# Designing a minibinder for an aminomethyl transferase family protein

The target is an aminomethyl transferase family protein from a Deltaproteobacteria bacterium: MAKQSPLADFHRSNGAVFTERDGWLLPIHFGNADAEYNAVRSTAGLIDHCNRGLLQFTGPDRLSFLQGMLSNDLRDIKPGEGQYATVLTQQGKVLGDVRVLRSDNSFYLDLWEVIKDKIVEHLNRYLVADEVEIADRSEGYGILSLQGPQSTGLLRKLVGQAELPGRPAQHVIVNVDGANICVVQDSHTGELGFDLIIPVLALQNVAQRATDAGKQFSTVWVGEEAQNILRIEAGIPRYGVDFTEDNLLLESGLNDAVSFTKGCYLGQEVIERIRSRGHVNKKLVGFLLDGQGPARASALIYASDKEVGNVTSSVWSPGLGRPIALGYVHREFWAAGTKLFIKHDGDLVPATVADLPFLRATDETVSSP

The starting design is a 66-residue minibinder: SDIIKKLTIDELREEIEIVLEEVEEENAEAAERGELPGGGRYDITPQSPLQMLNMELQHELQQKLQ

The site spans several target strands, their connecting loops and a helix. The binder's second helix meets target Asn175, Asp177 and Gly178. A long binder loop then crosses target Ile173, Asp104, Tyr108 and Asn180, and the third helix lies against target Leu201 to Asn205.

Every structure here is computed, and each binding outcome is inferred from those models rather than measured. All mutations are in the binder, and each mutant is compared with the parent sequence, the best design so far.

## 1. Positions 23, 37 and 58

Problem: What happens with Val23→Arg in the second helix, Pro37→Tyr in the loop and Gln58→Tyr in the third helix?

Solution: Predicted binding is greatly reduced. Val23 ordinarily rests on target Gly178, while Pro37's backbone hydrogen-bonds to target Asn180 and Gln58 bridges target Asp177 and Asn205. Three larger side chains may crowd these contacts, but the mutant cannot be placed reliably.

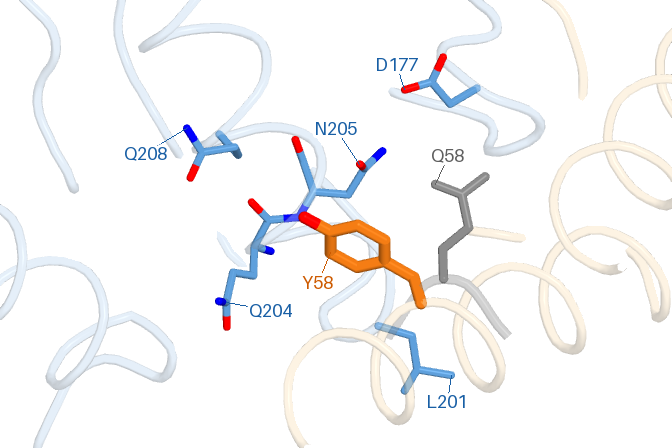
Gln58→Tyr on the parent pose near target Asp177 and Asn205, with the old side chain gray, the new orange and target residues blue. Only one of the repeated predictions is pictured each time, with dashes for its possible hydrogen bonds; a bond that most other predictions lack is treated as absent in the text.

## 2. Position 44

Problem: How does the loop respond to Ile44→Pro?

Solution: This mutation sharply reduces predicted binding. Ile44 nestles against target Tyr108 and Cys182, and with proline no dependable binding mode emerges. Proline probably offers less hydrophobic reach while constraining the backbone.

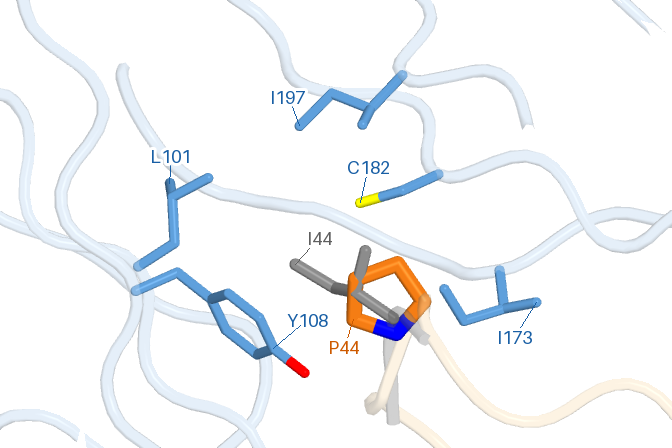
Ile44→Pro beside target Tyr108 and Cys182.

## 3. Position 42

Problem: What does Tyr42→Ser do in the same loop?

Solution: Predicted binding is greatly reduced. Tyr42 covers target Pro79, Gly80, Ser103 and Asp104, and its backbone bonds to that aspartate. Serine may be too short to replace this surface, although the mutant's placement is uncertain.

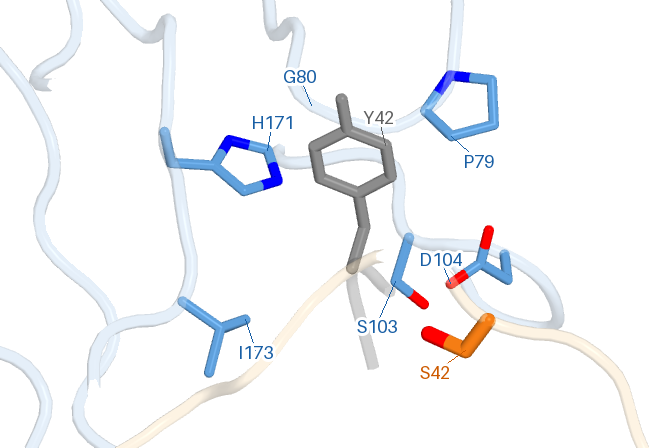
Tyr42→Ser on the parent pose, near target Pro79, Gly80 and Asp104.

## 4. Positions 41, 42 and 66

Problem: What follows from Arg41→Thr and Tyr42→Gln in the loop, plus Gln66→Arg at the C-terminus?

Solution: Together they reduce predicted binding. In the parent sequence, both loop residues bond through their backbones to target Asp104, while Gln66 only grazes the target. Losing the aromatic ring could contribute, but there is no trustworthy model to check.

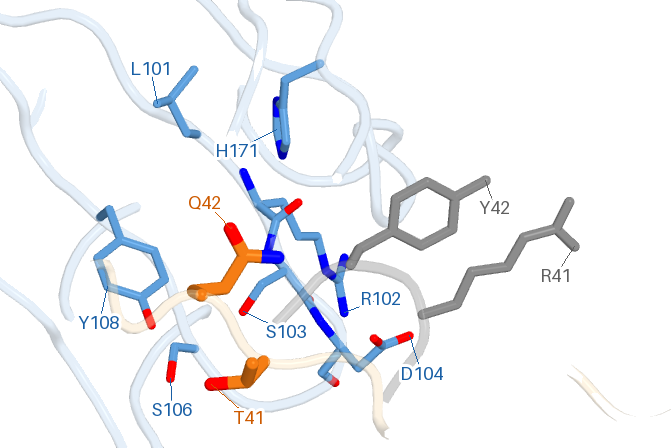
Tyr42→Gln and Arg41→Thr on the parent pose, near target Ser103 and Asp104.

## 5. Positions 42, 44 and 47

Problem: How do the loop mutations Tyr42→Phe, Ile44→Gln and Gln47→Asn fare?

Solution: Predicted binding is reduced. Glutamine puts a polar group where Ile44 meets target Tyr108 and Cys182, and asparagine shortens a side chain that bonds to target Asn180's backbone. Either could matter, as could the lost tyrosine hydroxyl; the new contacts are unresolved.

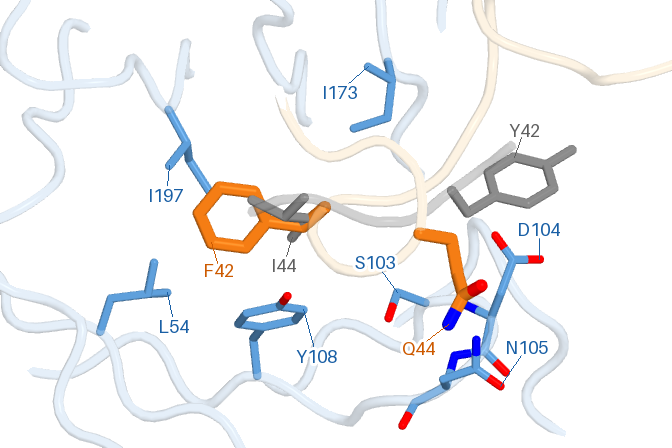
Tyr42→Phe and Ile44→Gln on the parent pose, near target Asp104 and Tyr108.

## 6. Positions 42, 45 and 51

Problem: What about Tyr42→Lys and Thr45→Ile in the loop, with Gln51→His in the third helix?

Solution: Predicted binding is essentially unchanged, so the parent sequence stays. Lys42 shifts to target Asn105, and His51 loses the hydrogen bond to target Asn180. Ile45 trades threonine's hydrogen bonds for packing that includes target Ile181, Cys182 and Ile197. This hydrophobic contact may offset the losses.

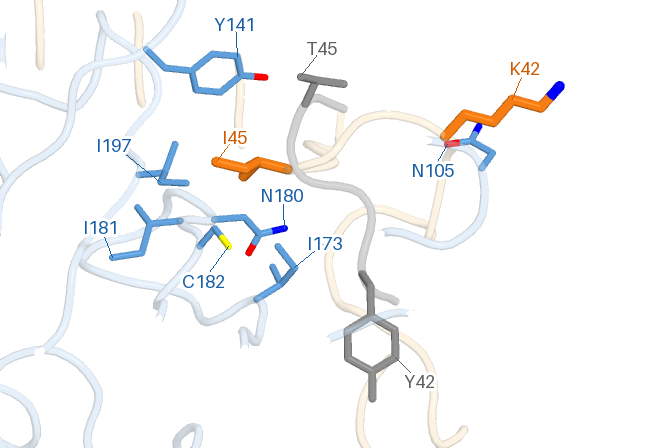
Thr45→Ile and Tyr42→Lys with target Asn105, Tyr141 and Ile197.

## 7. Positions 36, 45 and 62

Problem: Where do Leu36→Ser and Thr45→Asp in the loop lead when joined by Gln62→Asn in the third helix?

Solution: The result is greatly reduced predicted binding. Originally Leu36 touches target Ile173, Thr45 bonds to target Tyr108, and Gln62 leans on target Gln204 and Asn205. Without a convincing mutant complex, the cause cannot be assigned.

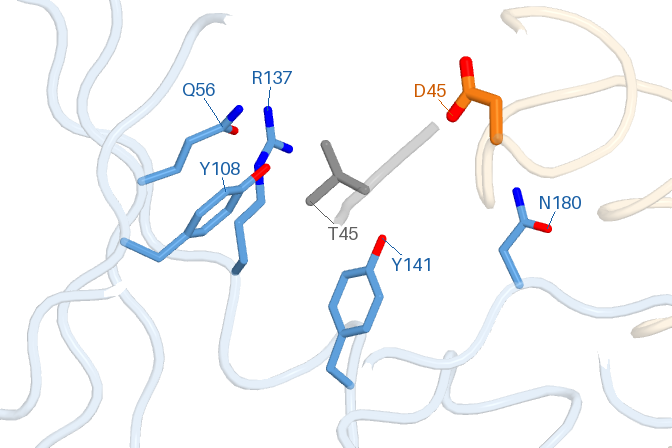
Thr45→Asp on the parent pose, near target Tyr108, Arg137 and Tyr141.

## 8. Positions 44, 51 and 59

Problem: What is the effect of Ile44→Phe in the loop, with Gln51→Tyr and His59→Ile in the third helix?

Solution: Predicted binding is strongly reduced. The rings may be too bulky where Ile44 meets target Tyr108 and Gln51 bonds to target Asn180. His59's contact with target Leu201 is also at stake, and the mutant finds no clear docking position.

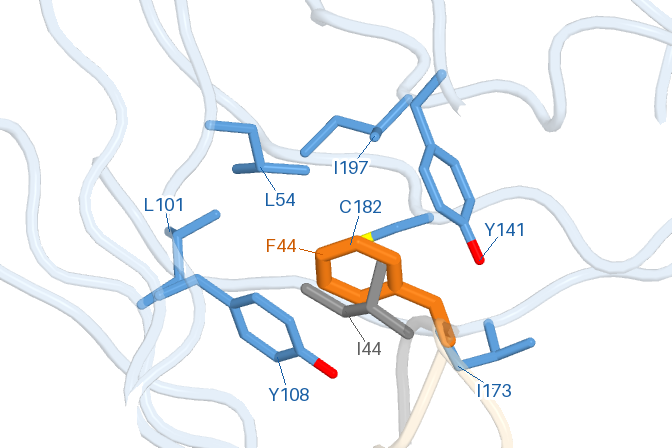
Ile44→Phe among target Leu101, Tyr108 and Cys182.

## 9. Positions 27, 45 and 62

Problem: How does Thr45→Phe in the loop combine with the helical mutations Asn27→Gln and Gln62→Asn?

Solution: They leave predicted binding roughly unchanged and are not kept. Gln27 loses the hydrogen bond to target Asn175, while Asn62 still touches target Gln204. Phe45 lies against target Tyr141 and Ile197, again suggesting that hydrophobic packing can stand in for threonine's polar contacts.

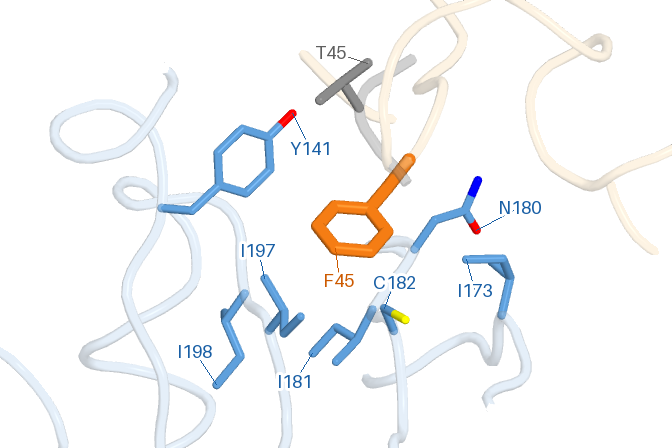
Thr45→Phe beside target Tyr141 and Ile197.

## 10. Positions 45, 46 and 56

Problem: What comes of Thr45→Asp and Pro46→Ala in the loop, with Glu56→Met in the third helix?

Solution: Predicted binding is improved, and this mutant becomes the parent sequence. The contacts explain little: Asp45 only skims target Tyr108 and Tyr141, Ala46 keeps the backbone bond to target Asn180, and position 56 still scarcely reaches target Leu201. Binder Asn54 gains a bond to target Gly178, but it does so in mutant 6 too. Removing proline may let the loop settle differently.

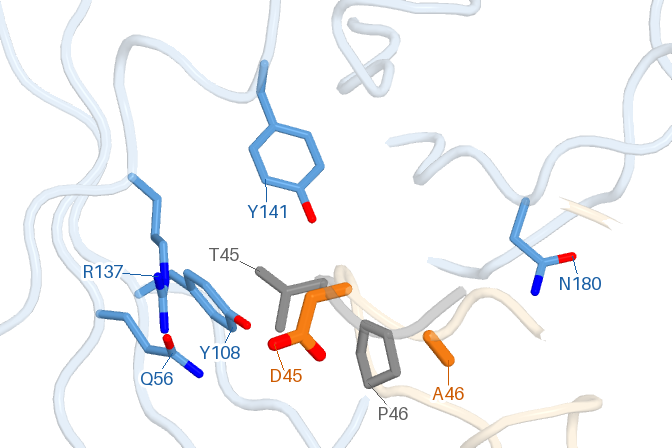
Thr45→Asp and Pro46→Ala near target Tyr108, Tyr141 and Asn180.

## 11. Positions 22, 59 and 62

Problem: How do the helical mutations Glu22→Ala, His59→Tyr and Gln62→Asn perform?

Solution: They improve predicted binding, and all three carry forward. Position 22 has no lasting target contact before or after. Tyr59 offers target Leu201 a larger ring, and Asn62 hydrogen-bonds to target Asn205, which glutamine was only brushing. Binder Tyr42 also pairs backbones with target Asp104. No single mutation can take the credit, and Gln62→Asn appears without overall benefit in mutants 7 and 9.

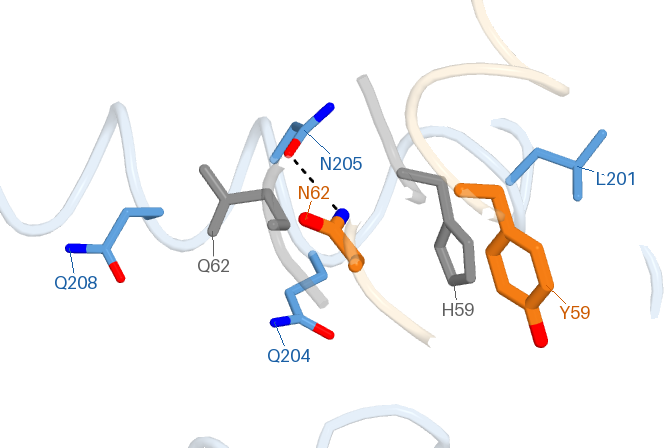
Gln62→Asn and His59→Tyr against target Leu201, Gln204 and Asn205.

## 12. Position 37

Problem: What happens when the loop takes Pro37→Gly?

Solution: Predicted binding is greatly reduced. Proline's packing against target Asn175 and backbone bond to target Asn180 disappear, and binder Tyr42 loses hydrogen bonds to target Asp104 and His171. These distant losses suggest that the rigid proline helps organize the loop.

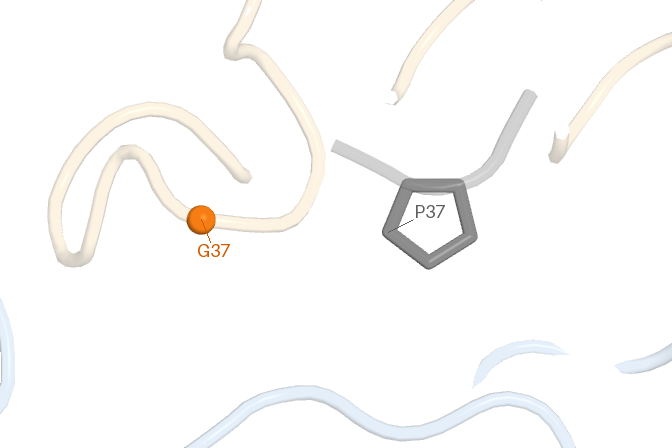
Pro37→Gly, with the parent binder overlaid on the mutant's pose.

## 13. Position 66

Problem: Does Gln66→Tyr at the C-terminus make a difference?

Solution: It reduces predicted binding severely. Gln66 makes only glancing contact with target Gln204, yet the mutant has no reliable placement. The contacts do not explain this result.

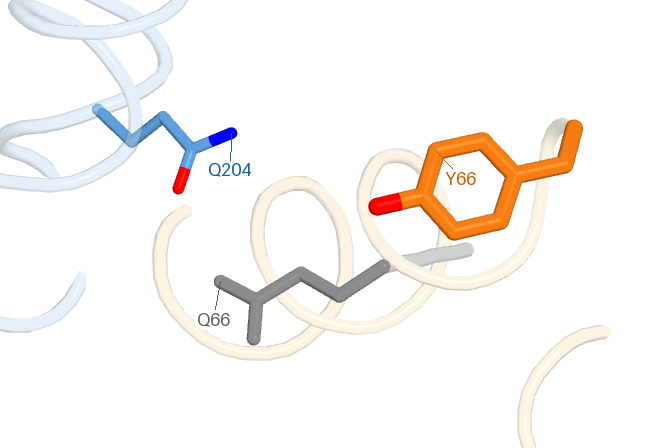
Gln66→Tyr on the parent pose, beside target Gln204.

## 14. Positions 36, 37 and 44

Problem: What do Leu36→Phe, Pro37→Glu and Ile44→Val do together in the loop?

Solution: Predicted binding is much reduced. Phe36 loses leucine's contact with target Ile173, and Glu37 hardly reaches target Asn180. The smaller Val44 keeps target Tyr108 and Cys182 and gains Tyr141, but gives up Leu101 and His171. Given mutant 12, losing Pro37 may be enough.

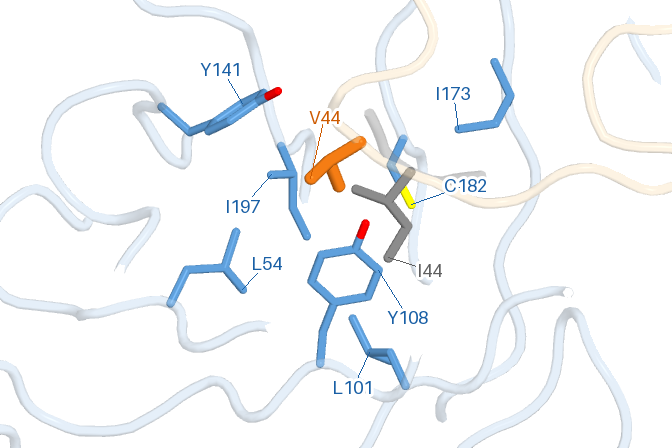
Ile44→Val among target Leu101, Tyr108, Tyr141 and Cys182.

## 15. Position 36

Problem: How does Leu36→Pro in the loop turn out?

Solution: With predicted binding improved, this becomes the parent sequence. Pro36 gives up steady target contact, but neighboring Pro37 takes over target Ile173 and adds Val174. The hydrogen bond to target Ser103 passes from binder Asp43 to Ile44's backbone. Consecutive prolines plausibly stiffen the loop in a shape that suits these strands.

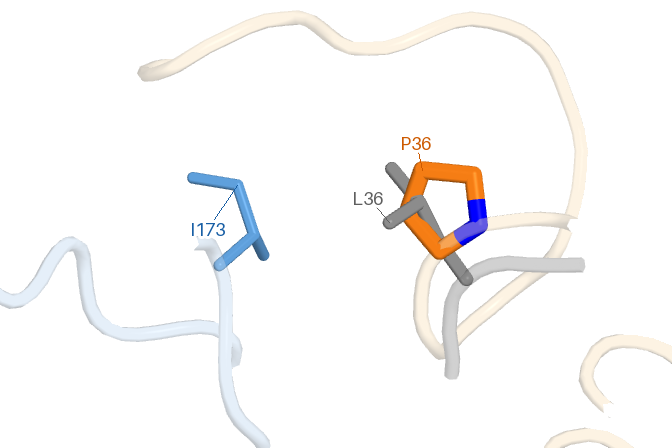
Leu36→Pro near target Ile173.

## 16. Positions 37, 51 and 55

Problem: What results from Pro37→Thr in the loop, with Gln51→Thr and Met55→Tyr in the third helix?

Solution: Predicted binding is reduced by a wide margin. Pro37 and Gln51 ordinarily bond to target Asn180, and flexible Met55 fits among target Ala179, Pro199, Leu201 and Ala202. A looser loop, a shorter polar side chain or a bulky ring could each contribute, but the modelled complex is too uncertain to tell.

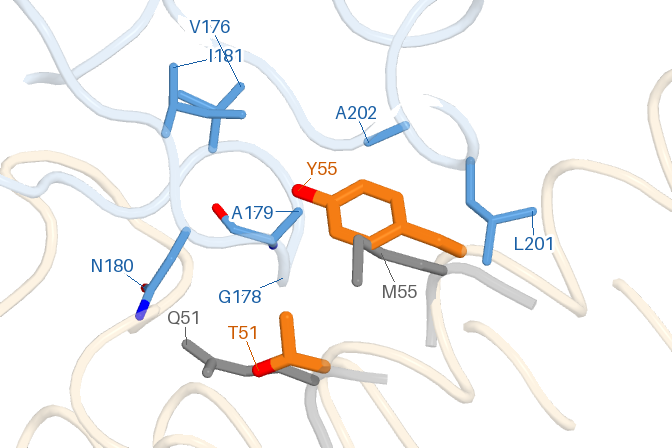
Met55→Tyr and Gln51→Thr on the parent pose, near target Ala179, Asn180 and Ala202.

## What the predictions favor

The best design is mutant 15, with predicted binding greatly improved over the start. It carries Glu22→Ala, Leu36→Pro, Thr45→Asp, Pro46→Ala, Glu56→Met, His59→Tyr and Gln62→Asn.

Its sequence is: SDIIKKLTIDELREEIEIVLEAVEEENAEAAERGEPPGGGRYDIDAQSPLQMLNMMLQYELNQKLQ

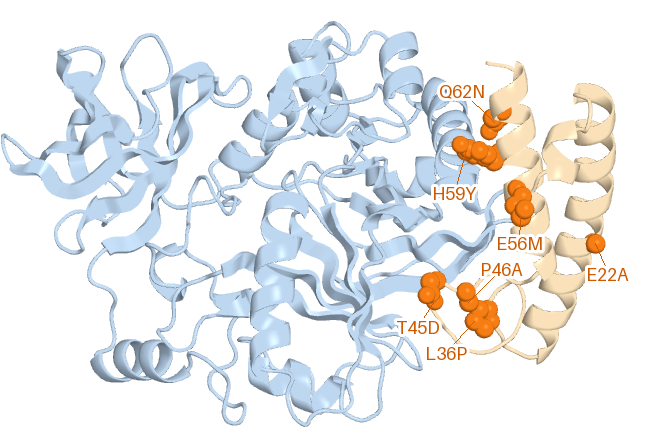
The final complex, with the target pale blue, the binder pale orange and side chains that differ from the start as orange spheres.

In the binder's loop, the predictions favor proline at 36 and 37, with the second against target Ile173 to Asn175. They favor Tyr42 for packing and hydrogen bonds around target Asp104 and His171, and branched, hydrophobic Ile44 against target Leu101, Tyr108 and Cys182. Position 45 appears more permissive; in the final model its aspartate bonds to target Tyr108.

Along the helices, the favored design uses the amides of Asn27, Gln51, Asn54 and Gln58 to hydrogen-bond with the target stretch from Asn175 to Asn180. Binder Met55 and Tyr59 supply nonpolar surface around target Leu201.

The clearest things to avoid are glycine at 37, serine at 42, proline at 44 and, for unexplained reasons, tyrosine at 66. Every mutant that replaces Pro37 or Ile44 has reduced predicted binding, so those are the first binder residues to preserve.